Student: A phenylalanine sits in a loop at the chosen site on our target, 7,8-dihydroneopterin aldolase from Actinomycetota. Facing it is a helical minibinder of 90 residues.

The target sequence is: MSGVADRIALTGLRARGFHGVFPEERRDGQDFVTDVVVHLDVAPAAATDDLSLTVNYAEVAGAVLEVVTGEPVDLIETVAERIARSVLDSQPVAAAVDVTVHKPGAPIEADFADVAVTVSRSRP

The starting binder is: RIEELRRRAREVAEALKGGGKAARRAAKEFIREMIRAAPELSEEELRRLREINDEVNRATFAAPGATPEEVAEFVELFHEFWRRIREAEQ

Folding the sequences together gives this model.
């Protein structure tokens, strides 16, 4: 459980991928939209104006893009999990991360705006 | 042929660590080469090509300095790679 109150968010990172179990998804691909919220204490960075004490958002974006454009998996839960682990592994200041992966074009025969999963992970 | 692609992928991935425009151009050309090669490869070679692509994909998005336009180009190239792999496996 993190004890931090601050957060940094990257919202709406869109990329195409082939994740999914349906034949249409595997054949055609679709857009995935990812939101990442990193939980941390920003005070040390703010006190010293020191970039090395906060989240590198370019590296977080890179982690998202690597997973979404990488080898297809069946579940967006897996996509979100891999992104969360990558962010925690690459961002030492992060106490926890929430990753939401959206499938706005999921081929489901129902009227809805979006399907998404959120994974929350913290350091042990 | 697949062994040569693997060797060159390692060179591409190593060059990307420096973050230069030339390295990113070389990476894009290499991804295009993988896309062109996929229809000619056996099932076993395609499995190897997936591993090669993973290395390049990781190095590409770990590398510093890409512009948003360059990022969009890489996203499109990796999307096309997987489209081609799916076609070759069908």
């Amino acid at each position: 459980m993190s004890g931090v109150a601050d957060r940094i968010a990257l919202t709406g990172l869109r990329a195409r991928g082939f994740h999914g179990v349906f034949p249409e998804e595997r054949r055609d691909g679709q857009d995935f939209v990812t939101d990442v919220v990193v939980h941390l204490d920003v005070a040390p960075a703010a006190a010293t104006d020191d970039l090395s004490l906060t989240v590198n958002y370019a590296e977080v974006a890179g982690a998202v893009l690597e997973v979404v454009t990488g080898e297809p998996v069946d579940l967006i839960e897996t996509v979100a999990e891999r992104i969360a682990r990558s962010v925690l592994d690459s961002q030492p200041v992060a106490a926890a991360v929430d990753v939401t992966v959206h499938k706005p074009g999921a081929p489901i025969e129902a009227d809805f705006a979006d399907v998404a999963v959120t994974v929350s992970r913290s350091r042990p | 042929r697949i062994e040569e692609l693997r060797r060159r992928a390692r060179e591409v991935a190593e060059a990307l660590k420096g973050g230069g425009k030339a390295a990113r151009r070389a990476a894009k050309e290499f991804i295009r080469e993988m896309i062109r090669a996929a229809p000619e490869l056996s099932e076993e070679e395609l499995r190897r090509l997936r591993e090669i692509n993973d290395e390049v994909n990781r190095a590409t998005f770990a590398a510093p300095g890409a512009t948003p336009e360059e990022v969009a180009e890489f996203v499109e190239l990796f999307h096309e790679f997987w489209r081609r792999i799916r076609e070759a496996e069908q």

How do they meet?

Tutor: Every structure here is predicted, and every binding outcome is inferred from those models, with nothing measured. That phenylalanine is target F18, and H79, W82 and R83 from the binder's helix 4 gather around it. From binder helix 3, N57, R58 and F61 lie against the target helix bearing E66 and T69. Each design is built on the best so far, called the reference, and compared with it.

Student: What does R50K/P64L do to the binder?

Tutor: R50 in helix 3 grazes target E71, while P64, in a loop, has no lasting contact. Predicted affinity rises, and both changes enter the reference. K50 still only grazes E71 and L64 finds no partner, so the contacts don't explain the gain.

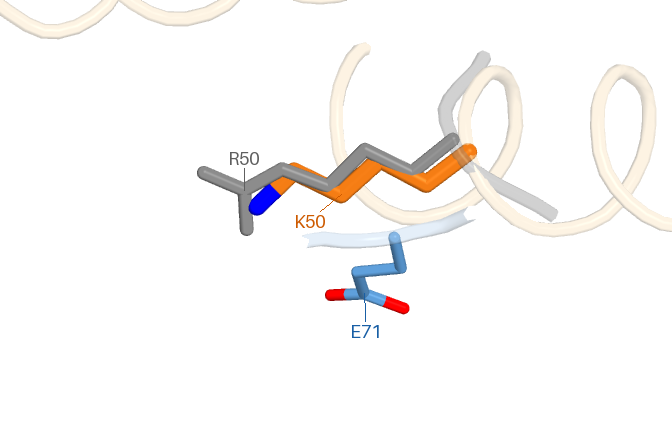
R50K beside target E71, with the old side chain gray, the new one orange and the target residue blue. Only one of the repeated predictions is pictured each time, with dashes for its possible hydrogen bonds; the text goes by what most predictions agree on, which may be fewer bonds.

Student: And K50M/N57T?

Tutor: K50 is peripheral, but N57 rests on target E66 and hydrogen-bonds to target T69. Computed binding goes down sharply, and no reliable bound arrangement emerges. Threonine may be too short to keep that bond, though either change could be responsible.

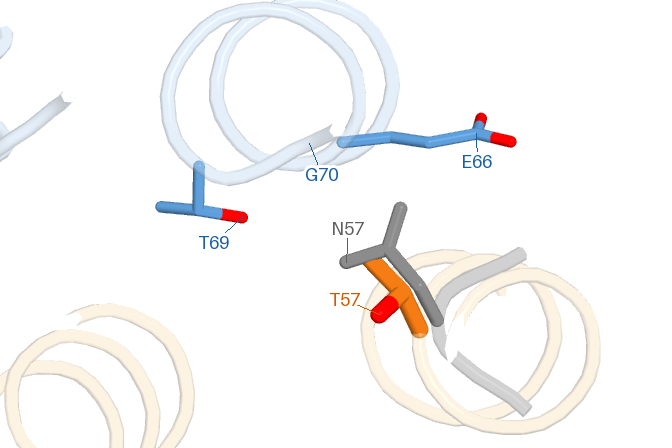
N57T with target E66, T69 and G70.

Student: What about V71G/F78N, in helix 4?

Tutor: V71 brushes target L65, and F78 brushes target T69. This design underperforms badly in silico. N78 hydrogen-bonds to T69, and binder H79 gains a bond to the backbone of target R16. However, binder N57 loses its contacts and binder V75 leaves target A15. Glycine and asparagine both favor helices poorly, so they may unsettle helix 4.

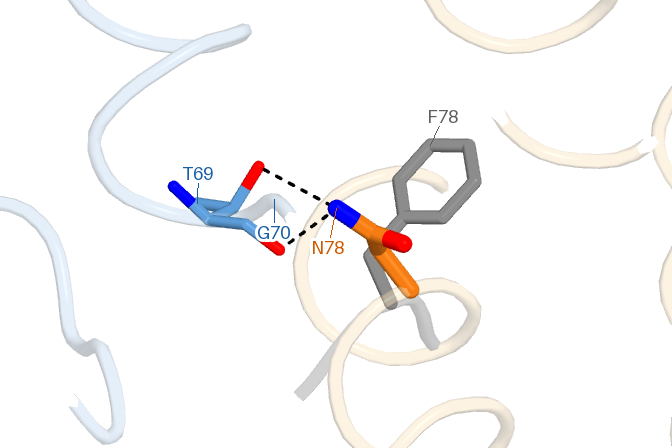
F78N with target T69 and G70.

Student: How does K50N/R86W fare?

Tutor: K50 skims target E71. In the reference, R86 of helix 4 lies against target F18, R26 and P72 and hydrogen-bonds to the R26 backbone. Predicted affinity falls steeply, leaving no trustworthy placement of the binder. Tryptophan might be too bulky there, but its effect can't be separated from losing the lysine.

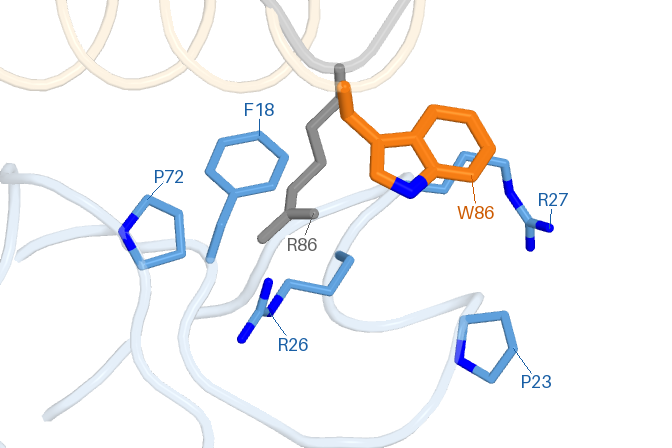
R86W with target F18, R26 and P72.

Student: What happens with W82L/R83Y?

Tutor: W82 nestles among target F18, G70, E71 and P72, hydrogen-bonding to the target backbone at T69 and G70. R83 leans on F18. Computed binding goes far down, and the complex becomes uncertain. Leucine has neither tryptophan's broad ring nor its NH donor, a plausible cause, although R83Y may contribute.

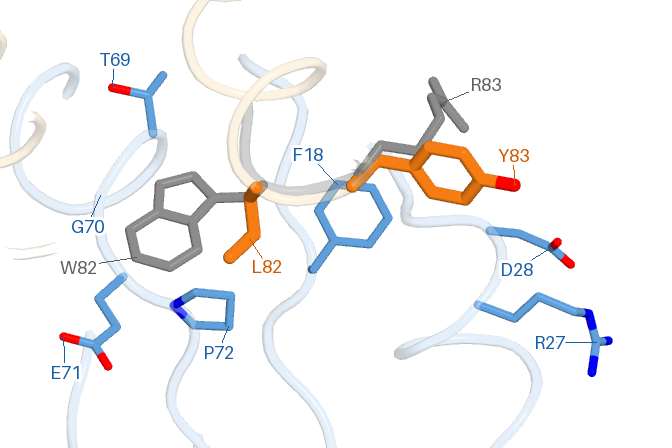
W82L/R83Y laid onto the earlier design's pose, with target F18, T69, G70, E71 and P72.

Student: And R86I alone?

Tutor: It replaces the arginine that touches target F18, R26 and P72. The design outperforms the reference in silico, so I86 is carried forward. Isoleucine touches only F18. A nonpolar side chain probably suits that ring, and removing a positive charge near target R26 may outweigh the lost hydrogen bond.

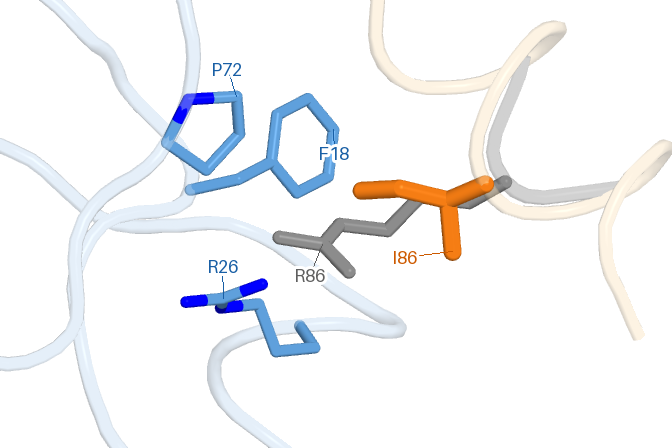
R86I with target F18, R26 and P72.

Student: What comes of F78L/H79Y?

Tutor: F78 lightly touches target T69, while H79 lies along target R16, G17 and F18. Predicted affinity falls. L78 settles against T69, but Y79 keeps only F18. The larger ring may fit poorly beside the target strand, though neither change appears alone.

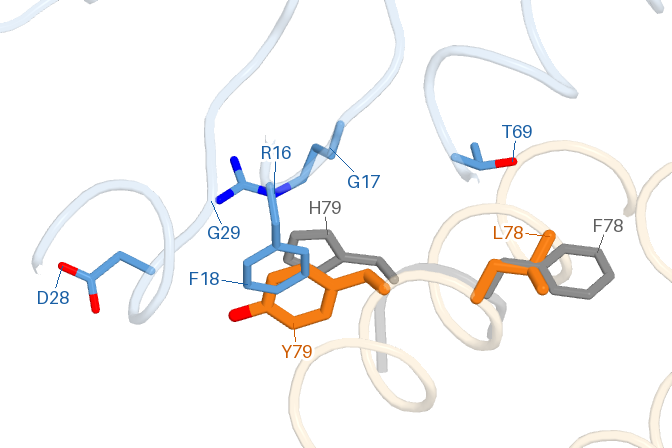
F78L/H79Y with target R16, G17, F18 and T69.

Student: What about R8Q/R48E?

Tutor: R8 in helix 1 and R48 in helix 3 make no persistent contact with the target. Computed binding is essentially unchanged, and the reference stays. The replacements make none either, which is probably why their charges matter little.

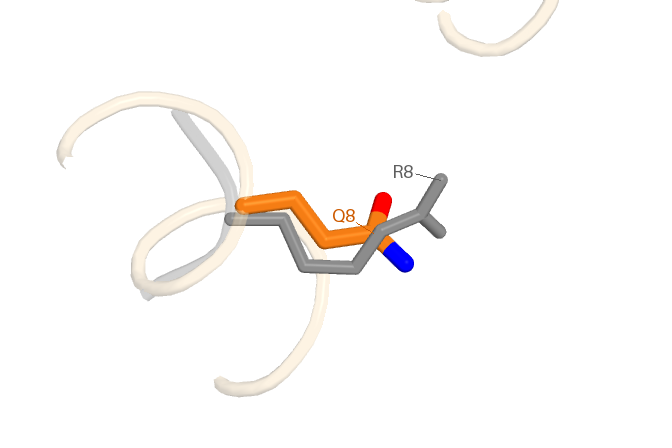
R8Q, with no target residue near enough to draw.

Student: And R58Q/W82L?

Tutor: R58 forms a salt bridge with target E66, and W82 sits between target F18 and the stretch from T69 to P72. The design underperforms by a wide margin in silico, with no dependable pose. Both designs containing W82L behave this way, which casts suspicion on losing tryptophan without isolating it.

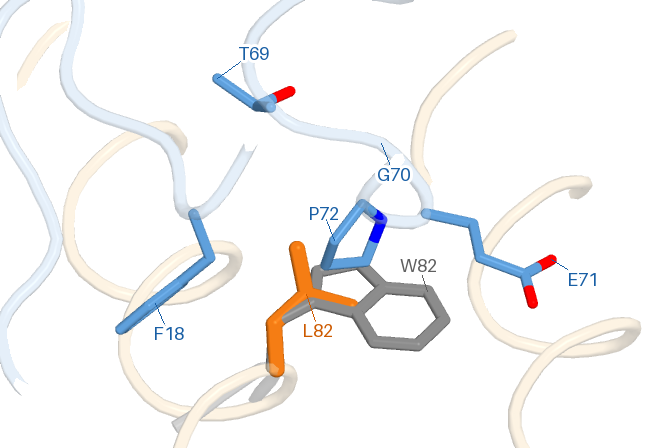
W82L laid onto the earlier design's pose, with target F18 and T69 through P72.

Student: How does I86Y compare?

Tutor: I86 rests on target F18. Predicted affinity holds about level, so isoleucine remains. Tyrosine reaches target R26 and R27 instead, while binder H79 loses touch with target G17. Position 86 seems able to trade one packing partner for another.

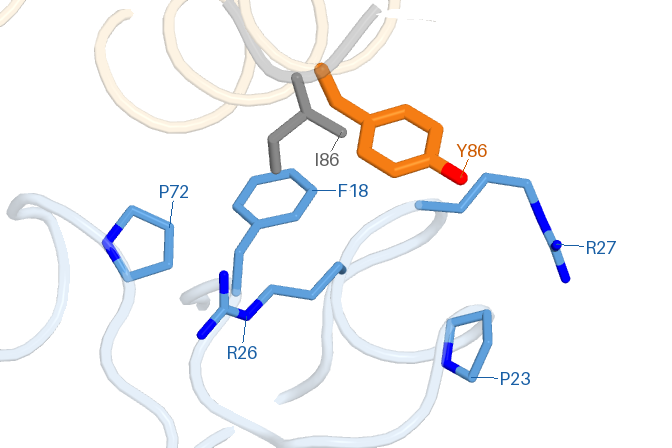
I86Y with target F18, R26 and R27.

Student: What does N57H do?

Tutor: N57 contacts target E66 and hydrogen-bonds to target T69. Computed binding goes down. Histidine keeps those interactions, packs against T69 and adds a bond to the E66 backbone, while binder I86 reaches target R26. Yet binder V75 loses target A15, binder H79 loses target G17, and binder W82 loses its bond to the T69 backbone. The larger residue may gain locally while nudging helix 4 out of place.

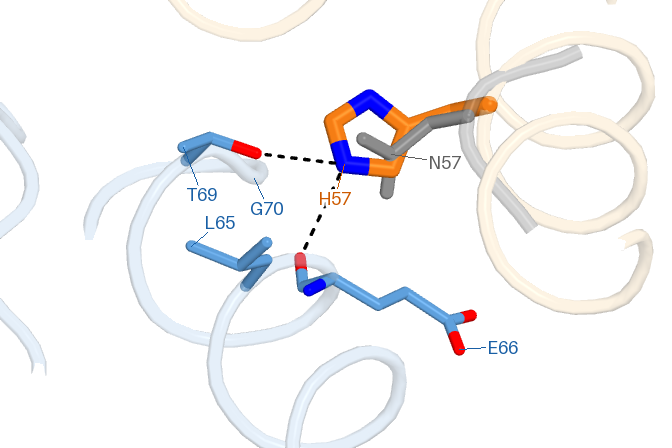
N57H with target L65, E66, T69 and G70.

Student: And K50Y/W82S?

Tutor: K50 just reaches target E71, whereas W82 spans target F18 and T69 through P72. Predicted affinity falls a long way, and the binder can't be placed with confidence. Serine would probably leave most of tryptophan's space empty, though K50Y again clouds the cause.

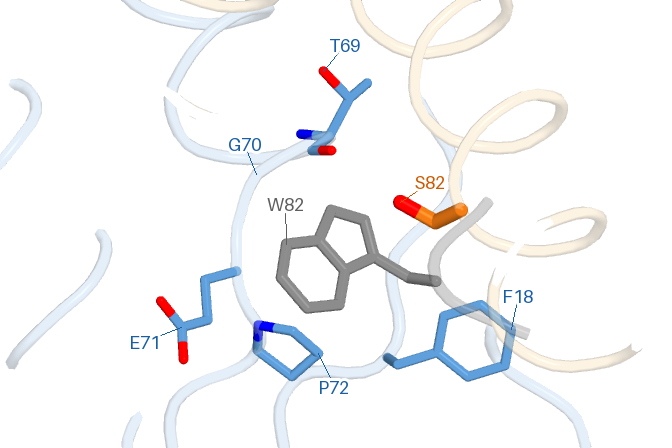
W82S laid onto the earlier design's pose, with target F18 and T69 through P72.

Student: What about N57R/I86D?

Tutor: N57 engages target E66 and T69, and I86 touches target F18. In silico, this design heavily underperforms. R57 bonds to the E66 backbone and lies against target T69 and G70, but lacks the hydrogen bond to T69. D86 holds no steady contact. Binder K50 gains a salt bridge to target E71 and binder F61 reaches T69, yet binder H79 leaves target R16 and G17. Bulk at 57 and an acid beside an aromatic ring could both hurt.

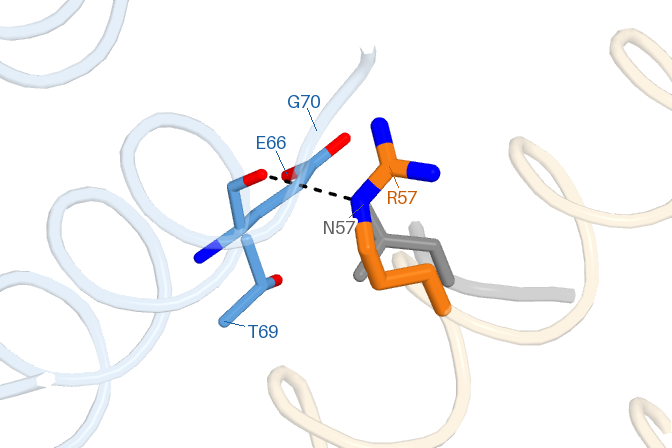
N57R with target E66, T69 and G70.

Student: How does R58K fare?

Tutor: R58 both packs against target E66 and pairs with its charge. Computed binding stays about the same, and the reference keeps arginine. Lysine retains the packing without the salt bridge, suggesting that the bridge is dispensable.

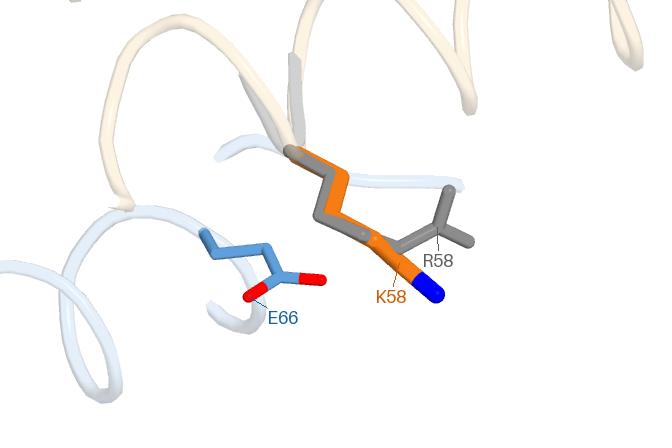
R58K with target E66.

Student: And A38V/D54A?

Tutor: Neither A38 in helix 2 nor D54 in helix 3 touches the target consistently. Predicted affinity rises, and this becomes the reference. The new residues make no steady contact either, but binder I86 now also meets target R26. Alanine might stabilize helix 3 or remove negative charge facing an acidic patch, and valine might improve internal packing. The contacts don't settle which change helps.

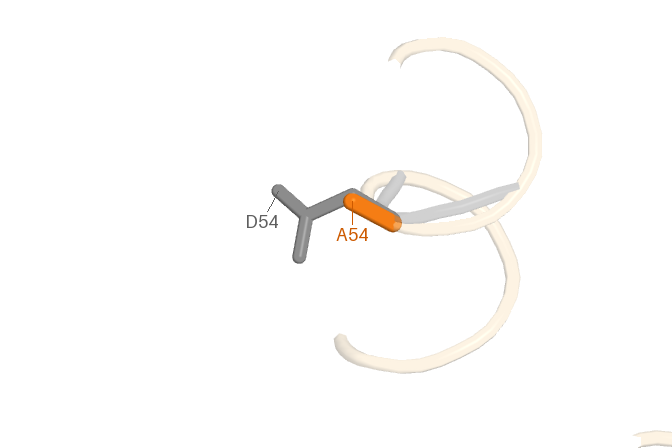
D54A, with no target residue near enough to draw.

Student: What happens with K50D/R58Q?

Tutor: K50 grazes target E71, and R58 pairs with target E66. Computed binding goes down a great deal. D50 puts a negative charge close to E71, while Q58 touches E66 without a salt bridge. Since lysine at 58 manages without that bridge, repulsion at 50 is a likely contributor, though glutamine may also cost something.

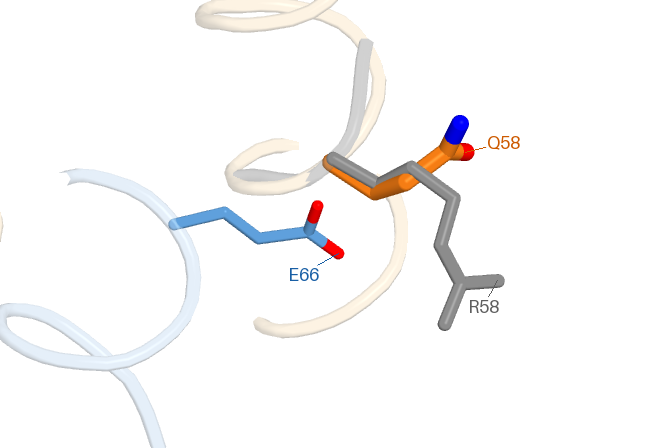
R58Q with target E66.

Student: What about R58H/I86L?

Tutor: R58 has its salt bridge to target E66, and I86 lies against target F18 and R26. The design roughly matches the reference in silico and isn't carried forward. H58 packs against E66 and hydrogen-bonds to it, while L86 keeps F18. Both look like adequate substitutes, unless opposing effects cancel.

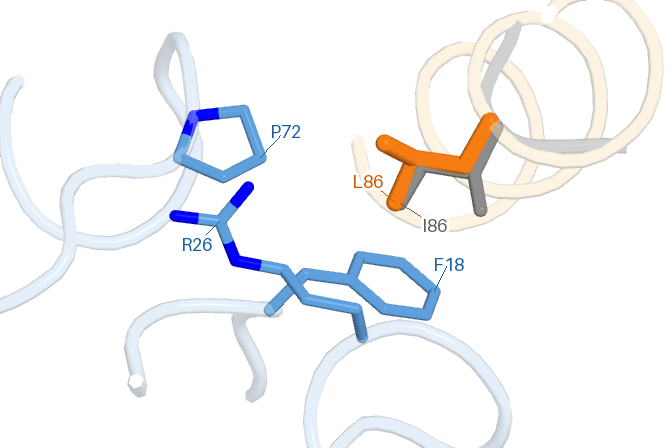
I86L with target F18, R26 and P72.

Student: And I86R?

Tutor: That restores the starting residue where isoleucine meets target F18 and R26. Predicted affinity falls. Arginine touches target P72, leaves F18 and brings its positive charge close to R26, supporting the inference that repulsion matters here.

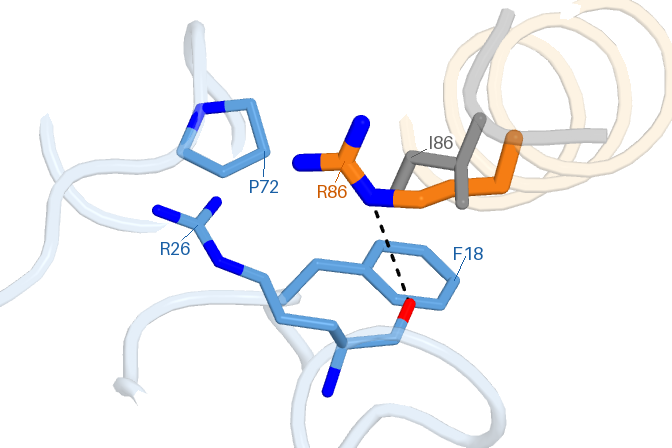
I86R with target F18, R26 and P72.

Student: Which design is best overall?

Tutor: The one carrying A38V/R50K/D54A/P64L/R86I. It far outperforms the start in silico, and its interface is predicted with confidence.

Its sequence is: RIEELRRRAREVAEALKGGGKAARRAAKEFIREMIRAVPELSEEELRRLKEINAEVNRATFAALGATPEEVAEFVELFHEFWRRIIEAEQ

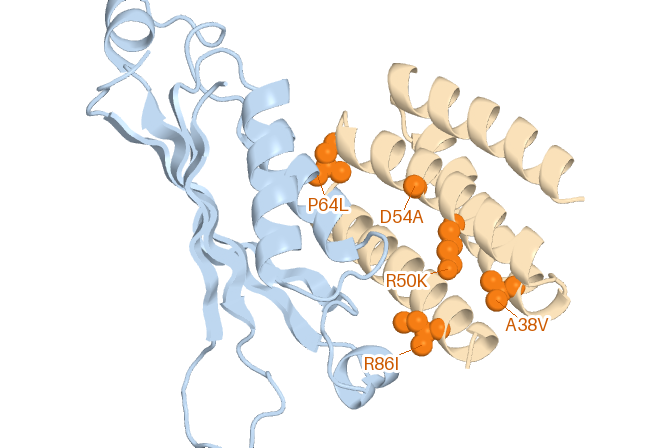
The whole final complex, with the target pale blue, the binder pale orange and the side chains that differ from the start as orange spheres.

Student: So what does this target want from a binder?

Tutor: The predictions favor a cluster from helix 4 around target F18. W82 offers a broad ring and a hydrogen bond to the backbone of target G70. H79 fits along target R16 to F18 and hydrogen-bonds to R16, while R83 adds packing. The evidence for these comes from paired changes. Position 86 is clearer: uncharged isoleucine is favored over arginine, with tyrosine and apparently leucine tolerated.

Against the target helix, the models favor a compact asparagine at binder position 57, bonding to target T69, and arginine, lysine or apparently histidine at 58, beside target E66. Binder F61 and V75 supply nonpolar packing, though neither is varied.

The predictions argue against shrinking W82, enlarging N57, putting positive charge at 86 near target R26 and, less certainly, putting negative charge at 50 near target E71. They also disfavor hydrogen bonds gained at the expense of contacts elsewhere along the interface.